Scientist: How does a small helical protein grip a sheet where greasy side chains lie among polar and charged ones? Any polar group it covers gives up water and needs a new partner. The target is the Ubiquitin 3 binding protein But2 C-terminal domain-containing protein from Coemansia.

The target sequence, possibly a single domain, is: MKLSFAISAFAAAAAAAKNYMMPISKDAGLVYTNMMCGTTPCGDTNLSNQSTYTAFLGNRDFRRILMSYSLPSDITDASTIQSCTLMLPQPVSTSGTGSFYSLSVSPLVGDYDANTVTPRTAPPAGASIAQFSSTDNLMPPSIDVTAACKDAVGGNVGLMLDSYAGPVTFPTKLGGSTAQLMITTM

The starting 88-residue minibinder is: ESVRVNLKRMLSLEQAKEAYELVEEFAKSGSEEAKNKVLDAIRRNAVENGVTDKEEIEALVDQIQIILDEGKAKNLLQVLAQLIKEAQ

Modelled complex:
């Protein structure tokens, strides 16, 4: 009988907690208005490369904003994501609402090409993950979208932004948006 | 017009309070019956307040149905709460 006392202590290096600040990777506006957008029905019109987009649920004027972020490639397991927060800039306009707004953020079910997407081709939104309001026209400092990030491991975090108290207009990636996704790992 | 503007135009203060309670019940139950009570109350109240344009009433009902079907009852409660506050 061979006596062996090889005790192998594998101290797995604890993965260092990391903070990531991700800029918008792509965005688009959607206009569901049943009318012409120039020479093309709005349902078939791509709205990309604009300096602003508007979110608004109105009578026959329904607009949504698509916003997407790339997950860092070293995030390979949803269980390592501690938190994921959306940091929206102040809107450029909240016309029709005074200082009050009511907004919703929902994950996208599916992906899109920002340069071709239209209301007809846009991915649907899943269940809303954040519903917030303000009476002082200030965005909350952070919006919890952790569930969307966990579901998006291996791909992009796609979000849809809606507004219910009136039109809310945000700067876009092209317009110099500072909307960032902060990701903290364990 | 936004949901906020349409609700402000079509509901009295007391009707907005009624709508708020009905939306709370839908938020708790998630039932189709509770959703239909919200939508029916909006229709009834708009008619009682003298709104005659049925397309405007159904446009508001459609907006509310979208909000409730997408799981956004909290946004609707926020809008109603603000309208109630403004009217007091």
């Amino acid at each position: 009988m061979k006596l062996s006392f090889a005790i192998s202590a594998f101290a797995a290096a604890a993965a260092a907690a990391k903070n990531y600040m991700m800029p918008i990777s792509k965005d688009a506006g959607l206009v569901y208005t049943n009318m012409m957008c120039g020479t093309t029905p709005c349902g078939d019109t791509n709205l990309s490369n604009q300096s602003t987009y508007t979110a608004f649920l109105g009578n026959r004027d329904f607009r949504r904003i698509l916003m997407s972020y790339s997950l860092p490639s070293d995030i390979t397991d949803a269980s390592t994501i501690q938190s994921c927060t959306l940091m929206l800039p102040q809107p450029v306009s909240t016309s029709g609402t005074g200082s009050f707004y009511s907004l919703s953020v929902s994950p996208l079910v599916g992906d899109y090409d920002a340069n071709t997407v239209t209301p007809r081709t846009a991915p649907p939104a899943g269940a809303s993950i954040a519903q917030f309001s303000s009476t002082d026209n200030l965005m909350p400092p952070s919006i919890d979208v952790t569930a969307a990030c966990k579901d998006a491991v291996g791909g992009n975090v796609g979000l849809m932004l809606d507004s219910y108290a009136g039109p809310v207009t945000f700067p876009t990636k092209l317009g110099g948006s500072t909307a960032q996704l902060m990701i903290t790992t364990m | 017009e936004s949901v906020r503007v349409n609700l402000k135009r079509m509901l009295s203060l007391e009707q907005a309070k009624e709508a708020y309670e009905l939306v709370e019940e839908f938020a708790k139950s998630g039932s189709e019956e509770a959703k239909n009570k919200v939508l029916d109350a909006i229709r009834r109240n708009a008619v009682e307040n003298g709104v005659t344009d049925k397309e405007e009433i159904e446009a508001l009902v459609d907006q509310i149905q979208i909000i409730l079907d997408e799981g956004k009852a909290k946004n609707l409660l926020q809008v109603l709460a603000q309208l109630i506050k403004e009217a007091q």

Colleague: The structures and binding effects, however plausible, are computed rather than measured. Initially, the binder's first and fourth helices meet target Leu57 and Asn59. The loop after the fourth lies by target Gln131 and Tyr164, and the fifth helix covers target Phe100, Ser102 and Phe132. Each step is compared with the parent, the best design so far.

Scientist: Is it true that E70Y+G71L+N75H would leave binding unaffected?

Colleague: No, predicted binding drops sharply, with no reliable placement of the binder. In the parent, binder Glu70 pairs with target Arg64, while binder Asn75 hydrogen-bonds to target Ser102 and the Leu103 backbone. Tyrosine cannot keep the salt bridge, histidine may not fit those bonds, and leucine may strain the loop.

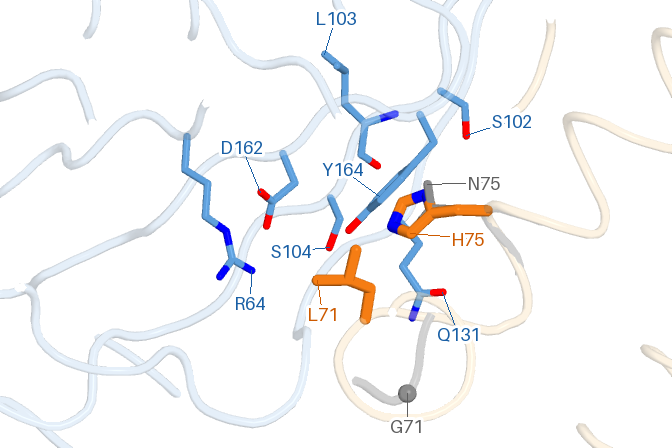
N75H and G71L on the parent's pose, with old side chains gray, new ones orange, and target residues including Ser102, Leu103 and Gln131 blue. Here and below, any dashes link polar atoms that lie close in one sampled model; the text goes by what most predictions agree on, which may be fewer bonds.

Scientist: Can you tell me whether R4N+K74L+Q78L+Q82E damages the interface?

Colleague: Yes, predicted binding suffers badly, and no dependable complex emerges. Leucine cannot make binder Gln78's hydrogen bonds to target Ser102 and Gln131, and binder Glu82 would put a charge beside target Phe100. The individual effects cannot be separated here.

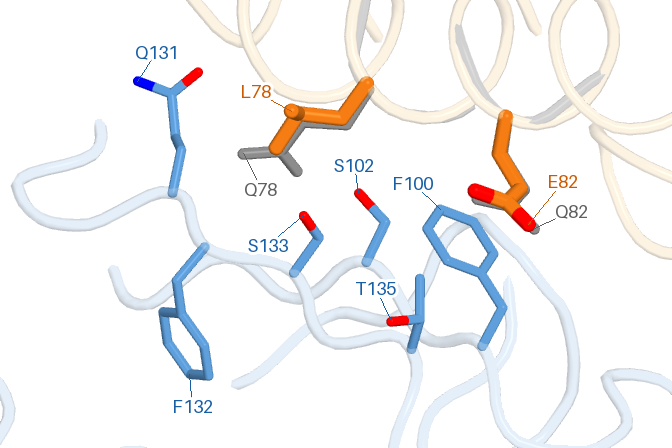
Q78L and Q82E on the parent's pose, near target Phe100, Ser102 and Phe132.

Scientist: Assuming G71R+Q82V were built, would it beat the parent?

Colleague: Probably not; it is predicted to fall far short, with its position uncertain. The backbone of binder Gly71 hydrogen-bonds to target Gln131, perhaps in a shape that arginine adopts poorly. Valine may also be too short to reach target Phe100 as binder Gln82 does.

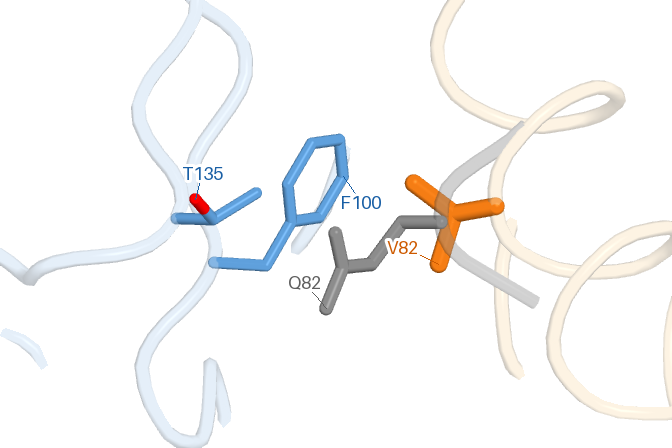
Q82V beside target Phe100 and Thr135.

Scientist: What is the expected affinity change for A59N+Q63L+K72Y+Q82M?

Colleague: A large predicted decrease, without a trustworthy pose. The replacements remove binder Gln63's hydrogen bond to target Asn59 and binder Lys72's salt bridge to target Asp162, possibly leaving those polar groups covered but unpaired.

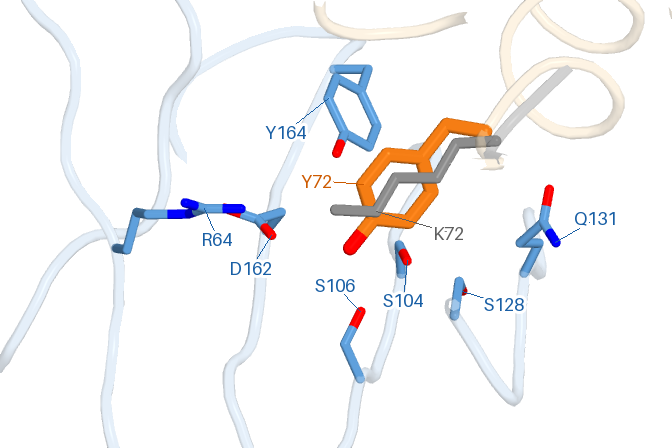
K72Y on the parent's pose, near target Ser104, Asp162 and Tyr164.

Scientist: How would S2Y+V3I+K74T+N75S change the interaction?

Colleague: It would weaken it greatly in the model, which cannot settle on a pose. Serine may be too short to bridge target Ser102 and Leu103 as binder Asn75 does. Tyrosine may also crowd the spot where binder Ser2 hydrogen-bonds to the backbone of target Ala165.

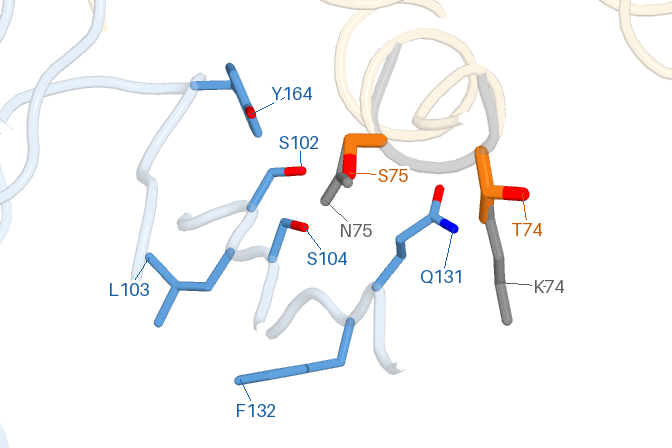
N75S and K74T on the parent's pose, near target Ser102, Leu103 and Gln131.

Scientist: Is it true that V3L+R4E+A59L+Q78E would leave binding unchanged?

Colleague: No, computed binding falls steeply. Binder Arg4 rests against target Phe100 and Ala165, which glutamate only grazes. Binder Glu78 keeps the hydrogen bond to target Ser102 but loses Gln131, Phe132 and Ser133. The new leucines add contacts, including binder Leu59 against target Asn59 and Arg60, but apparently too little to compensate.

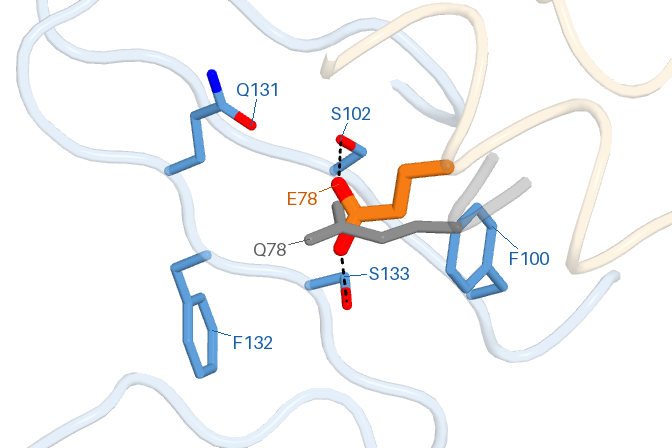
Q78E among target Ser102, Gln131, Phe132 and Ser133.

Scientist: Could you tell me whether E1Q+S2V+K72D+K74I harms the interface?

Colleague: Yes, binding is expected to suffer heavily, and the binder finds no convincing position. Binder Asp72 would face target Asp162, turning an attraction into a likely repulsion, though the other replacements may contribute.

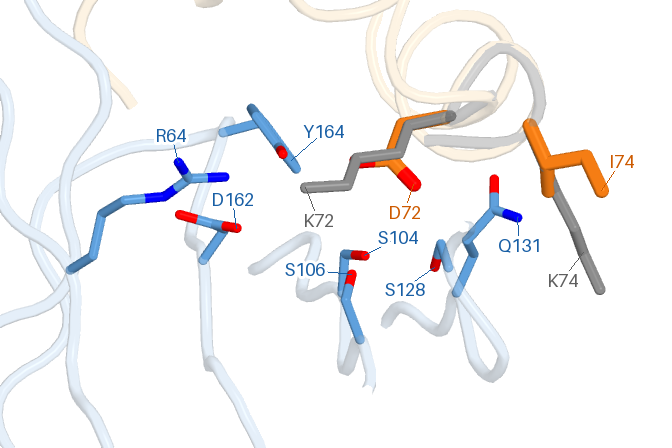
K72D and K74I on the parent's pose, near target Gln131, Asp162 and Tyr164.

Scientist: If L60A+V79I were built, would it outperform the parent?

Colleague: Most likely, yes. Predicted binding improves, and this becomes the parent. Binder Val79 only brushes target Phe100, Ser102 and Tyr164, whereas isoleucine, one carbon larger, sits against them and plausibly fills a gap. Binder Ala60 just reaches target Asn59, and binder Ile66 now meets target Leu57, so either replacement could be helping.

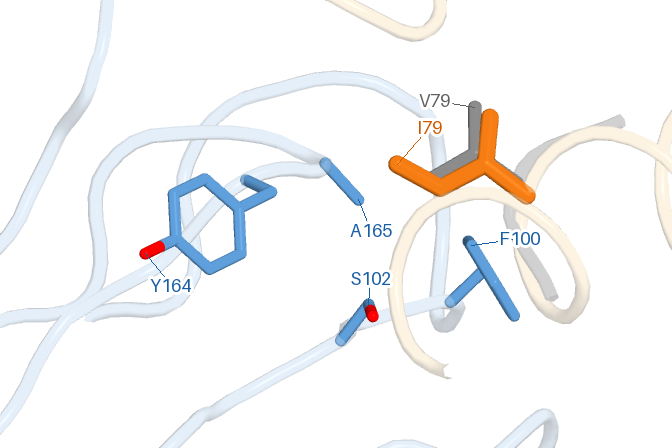
V79I among target Phe100, Ser102 and Tyr164.

Scientist: What affinity change is expected for E1L+R4K+E56D+E70L?

Colleague: A large decrease is predicted, with no well-defined complex. Leucine cannot pair with target Arg64 as binder Glu70 does in the starting design, and it may suit that charged neighborhood poorly. The accompanying replacements leave the cause open.

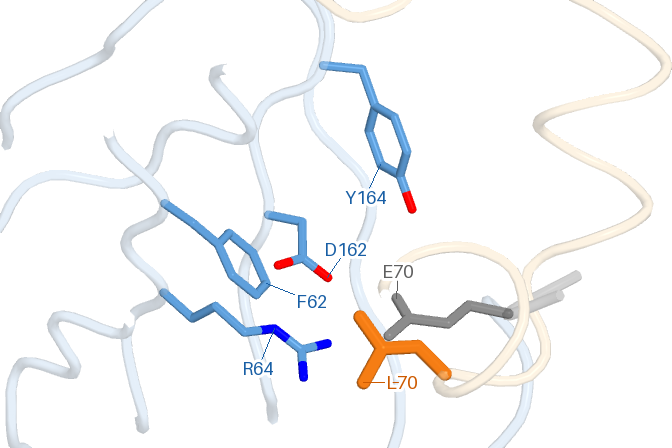
E70L near target Phe62, Arg64 and Asp162.

Scientist: How would K72Y+Q82N alter the interaction?

Colleague: It would weaken it severely in the prediction, and the binder adopts a different pose. Binder Tyr72 now lies against target Met21, Met87 and Gln180, while binder Asn82 skims target Pro141. These new contacts probably signal that the original fit is lost.

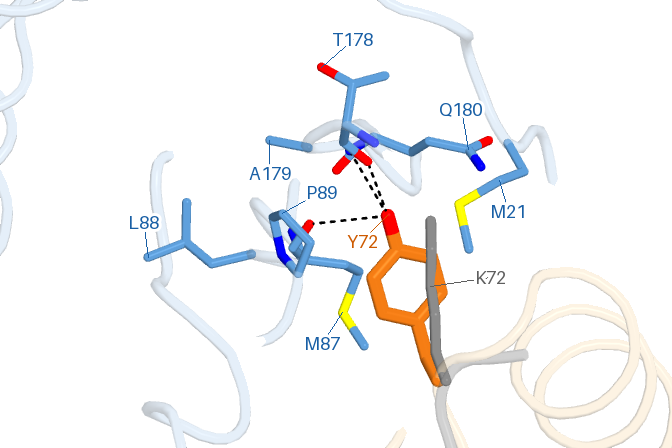
K72Y with the parent laid onto the variant's pose, near target Met21, Met87, Thr178 and Gln180.

Scientist: Is it true that R4N+I66F+Q78L would leave binding unaffected?

Colleague: No, predicted binding rises, and this becomes the parent. Binder Phe66 keeps contact with target Leu57 and also reaches Phe62. Binder Leu78 gives up hydrogen bonds but stays against target Phe132 and Ser133, while binder Asn4 keeps target Ala165 and leaves Phe100. Better nonpolar coverage may explain the gain. R4N and Q78L also appear in the unfavorable second step, so a losing combination does not condemn each member.

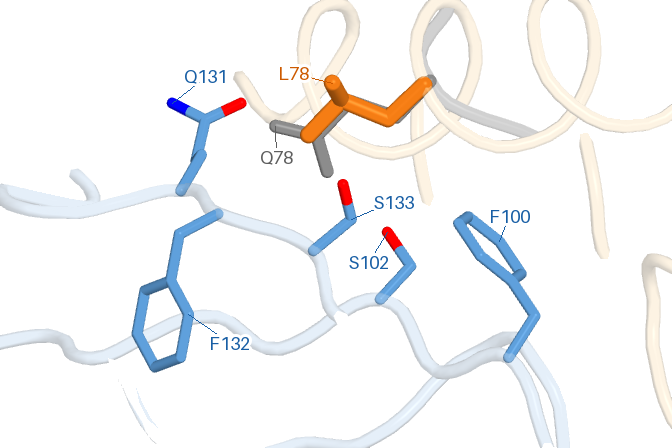
Q78L beside target Ser102, Gln131, Phe132 and Ser133.

Scientist: Would you be able to tell me whether N6R+A19I+N45F+K72P damages the interface?

Colleague: No, it benefits modelled binding, and all four replacements carry forward. Binder Pro72 nestles against target Ser128, Gln131 and Tyr164. It loses lysine's salt bridge to target Asp162, but removes a positive charge near target Arg64 and may stiffen the loop. The binder also loses Asn6's hydrogen bond to target Asn59 and Glu70's pairing with target Arg64. Binder Arg6, Ile19 and Phe45 have no lasting contact with the target, so any benefit from them is unexplained.

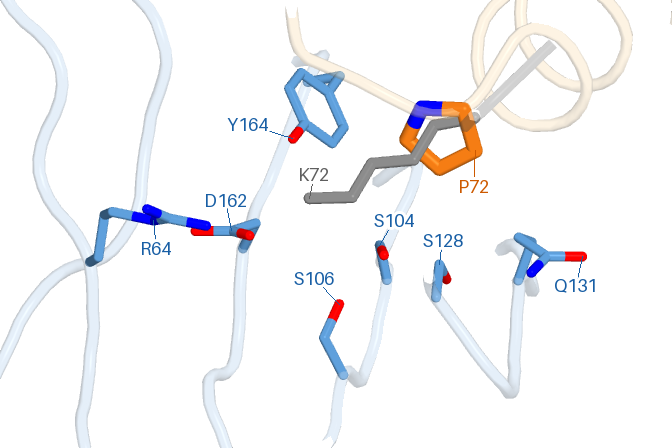
K72P among target Ser128, Gln131, Asp162 and Tyr164.

Scientist: Assuming P72K+N75Q were made, would it beat the parent?

Colleague: Probably not; computed binding is far weaker, and the pose is unresolved. Binder Lys72 is compatible with this site in earlier parents, so suspicion falls on binder Gln75, whose extra carbon may push the amide past its partners. Losing the proline may cost something too.

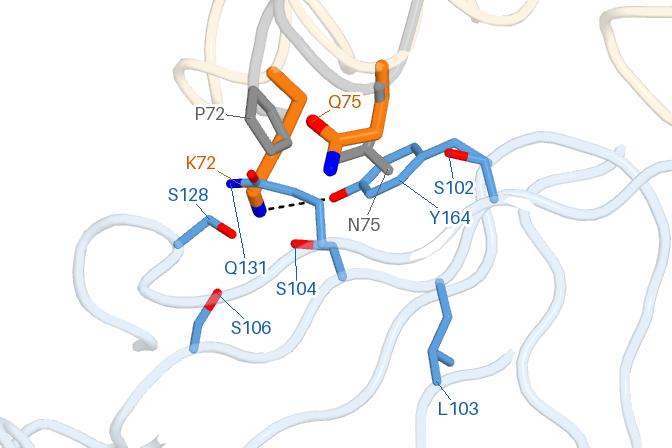
N75Q and P72K near target Ser102, Leu103, Gln131 and Tyr164.

Scientist: What is the expected affinity change for N4Q+A59D+F66I?

Colleague: A large predicted decrease, even though binder Asp59 and Glu55 gain salt bridges to target Arg60. Binder Ile66 touches target Leu57 but misses Phe62, and binder Gln4 trades target Ala165 for Phe100. Those charge pairs, competing with water, may be worth less than the lost aromatic contact.

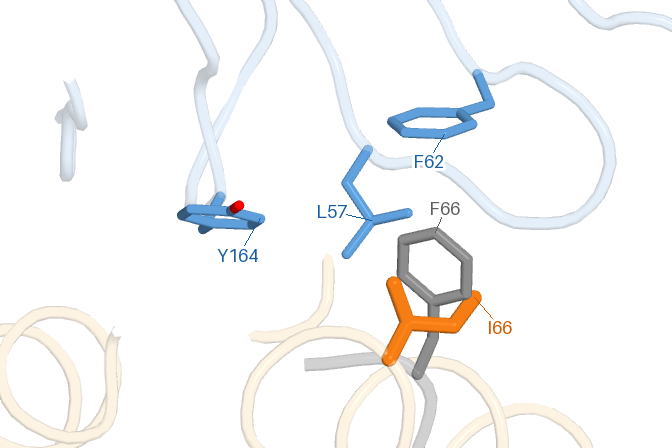
F66I beside target Leu57, Phe62 and Tyr164.

Scientist: How would N75S+I79E+Q82I change the interaction?

Colleague: It is predicted to weaken it drastically, leaving no credible pose. Glutamate would put a charge where binder Ile79 lies against target Phe100 and Tyr164, and serine removes binder Asn75's amide. Either could be costly.

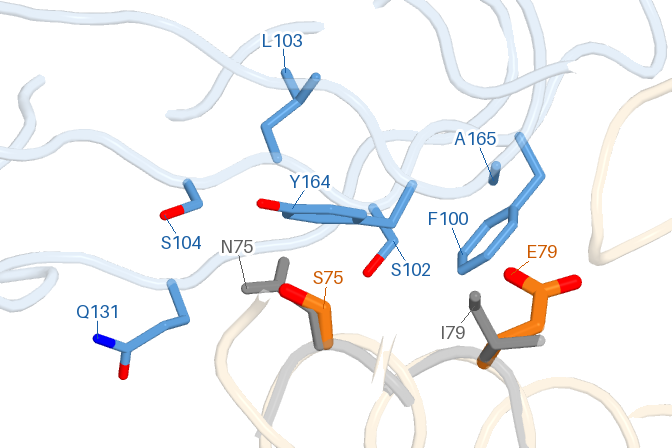
N75S and I79E on the parent's pose, near target Phe100, Ser102 and Tyr164.

Scientist: Which design is best overall?

Colleague: The one from the twelfth step, carrying R4N+N6R+A19I+N45F+L60A+I66F+K72P+Q78L+V79I. It is predicted to bind far better than the start, with a confidently modelled interface.

Its sequence is: ESVNVRLKRMLSLEQAKEIYELVEEFAKSGSEEAKNKVLDAIRRFAVENGVTDKEEIEAAVDQIQFILDEGPAKNLLLILAQLIKEAQ

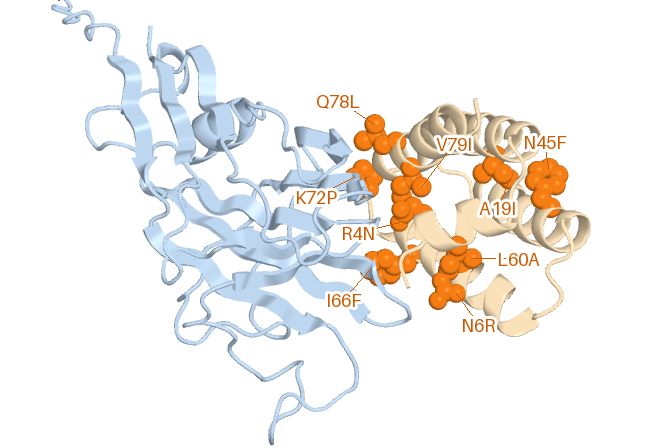
The whole final complex, with the target pale blue, the binder pale orange, and side chains that differ from the start as orange spheres.

Scientist: What does this target want from a binder?

Colleague: The predictions favor a precise polar anchor surrounded by snug nonpolar contacts, though no replacement is tested alone. The anchor is binder Asn75, hydrogen-bonded to target Ser102 and Leu103. Around it, they favor binder Ile79 against target Phe100 and Tyr164, binder Leu78 against target Phe132, and a compact proline at binder position 72. On the fourth helix, an aromatic ring at 66 spans target Leu57 and Phe62, while binder Ile67 bridges target Leu57 and Tyr164.

Every variant that replaces binder Gly71, Glu70, Lys74, Asn75 or Gln82 fares much worse, so the predictions favor keeping them. They argue against acidic side chains facing the target's aromatic patch or Asp162, against tyrosine at binder position 72, and against trading close nonpolar contact for salt bridges to target Arg60.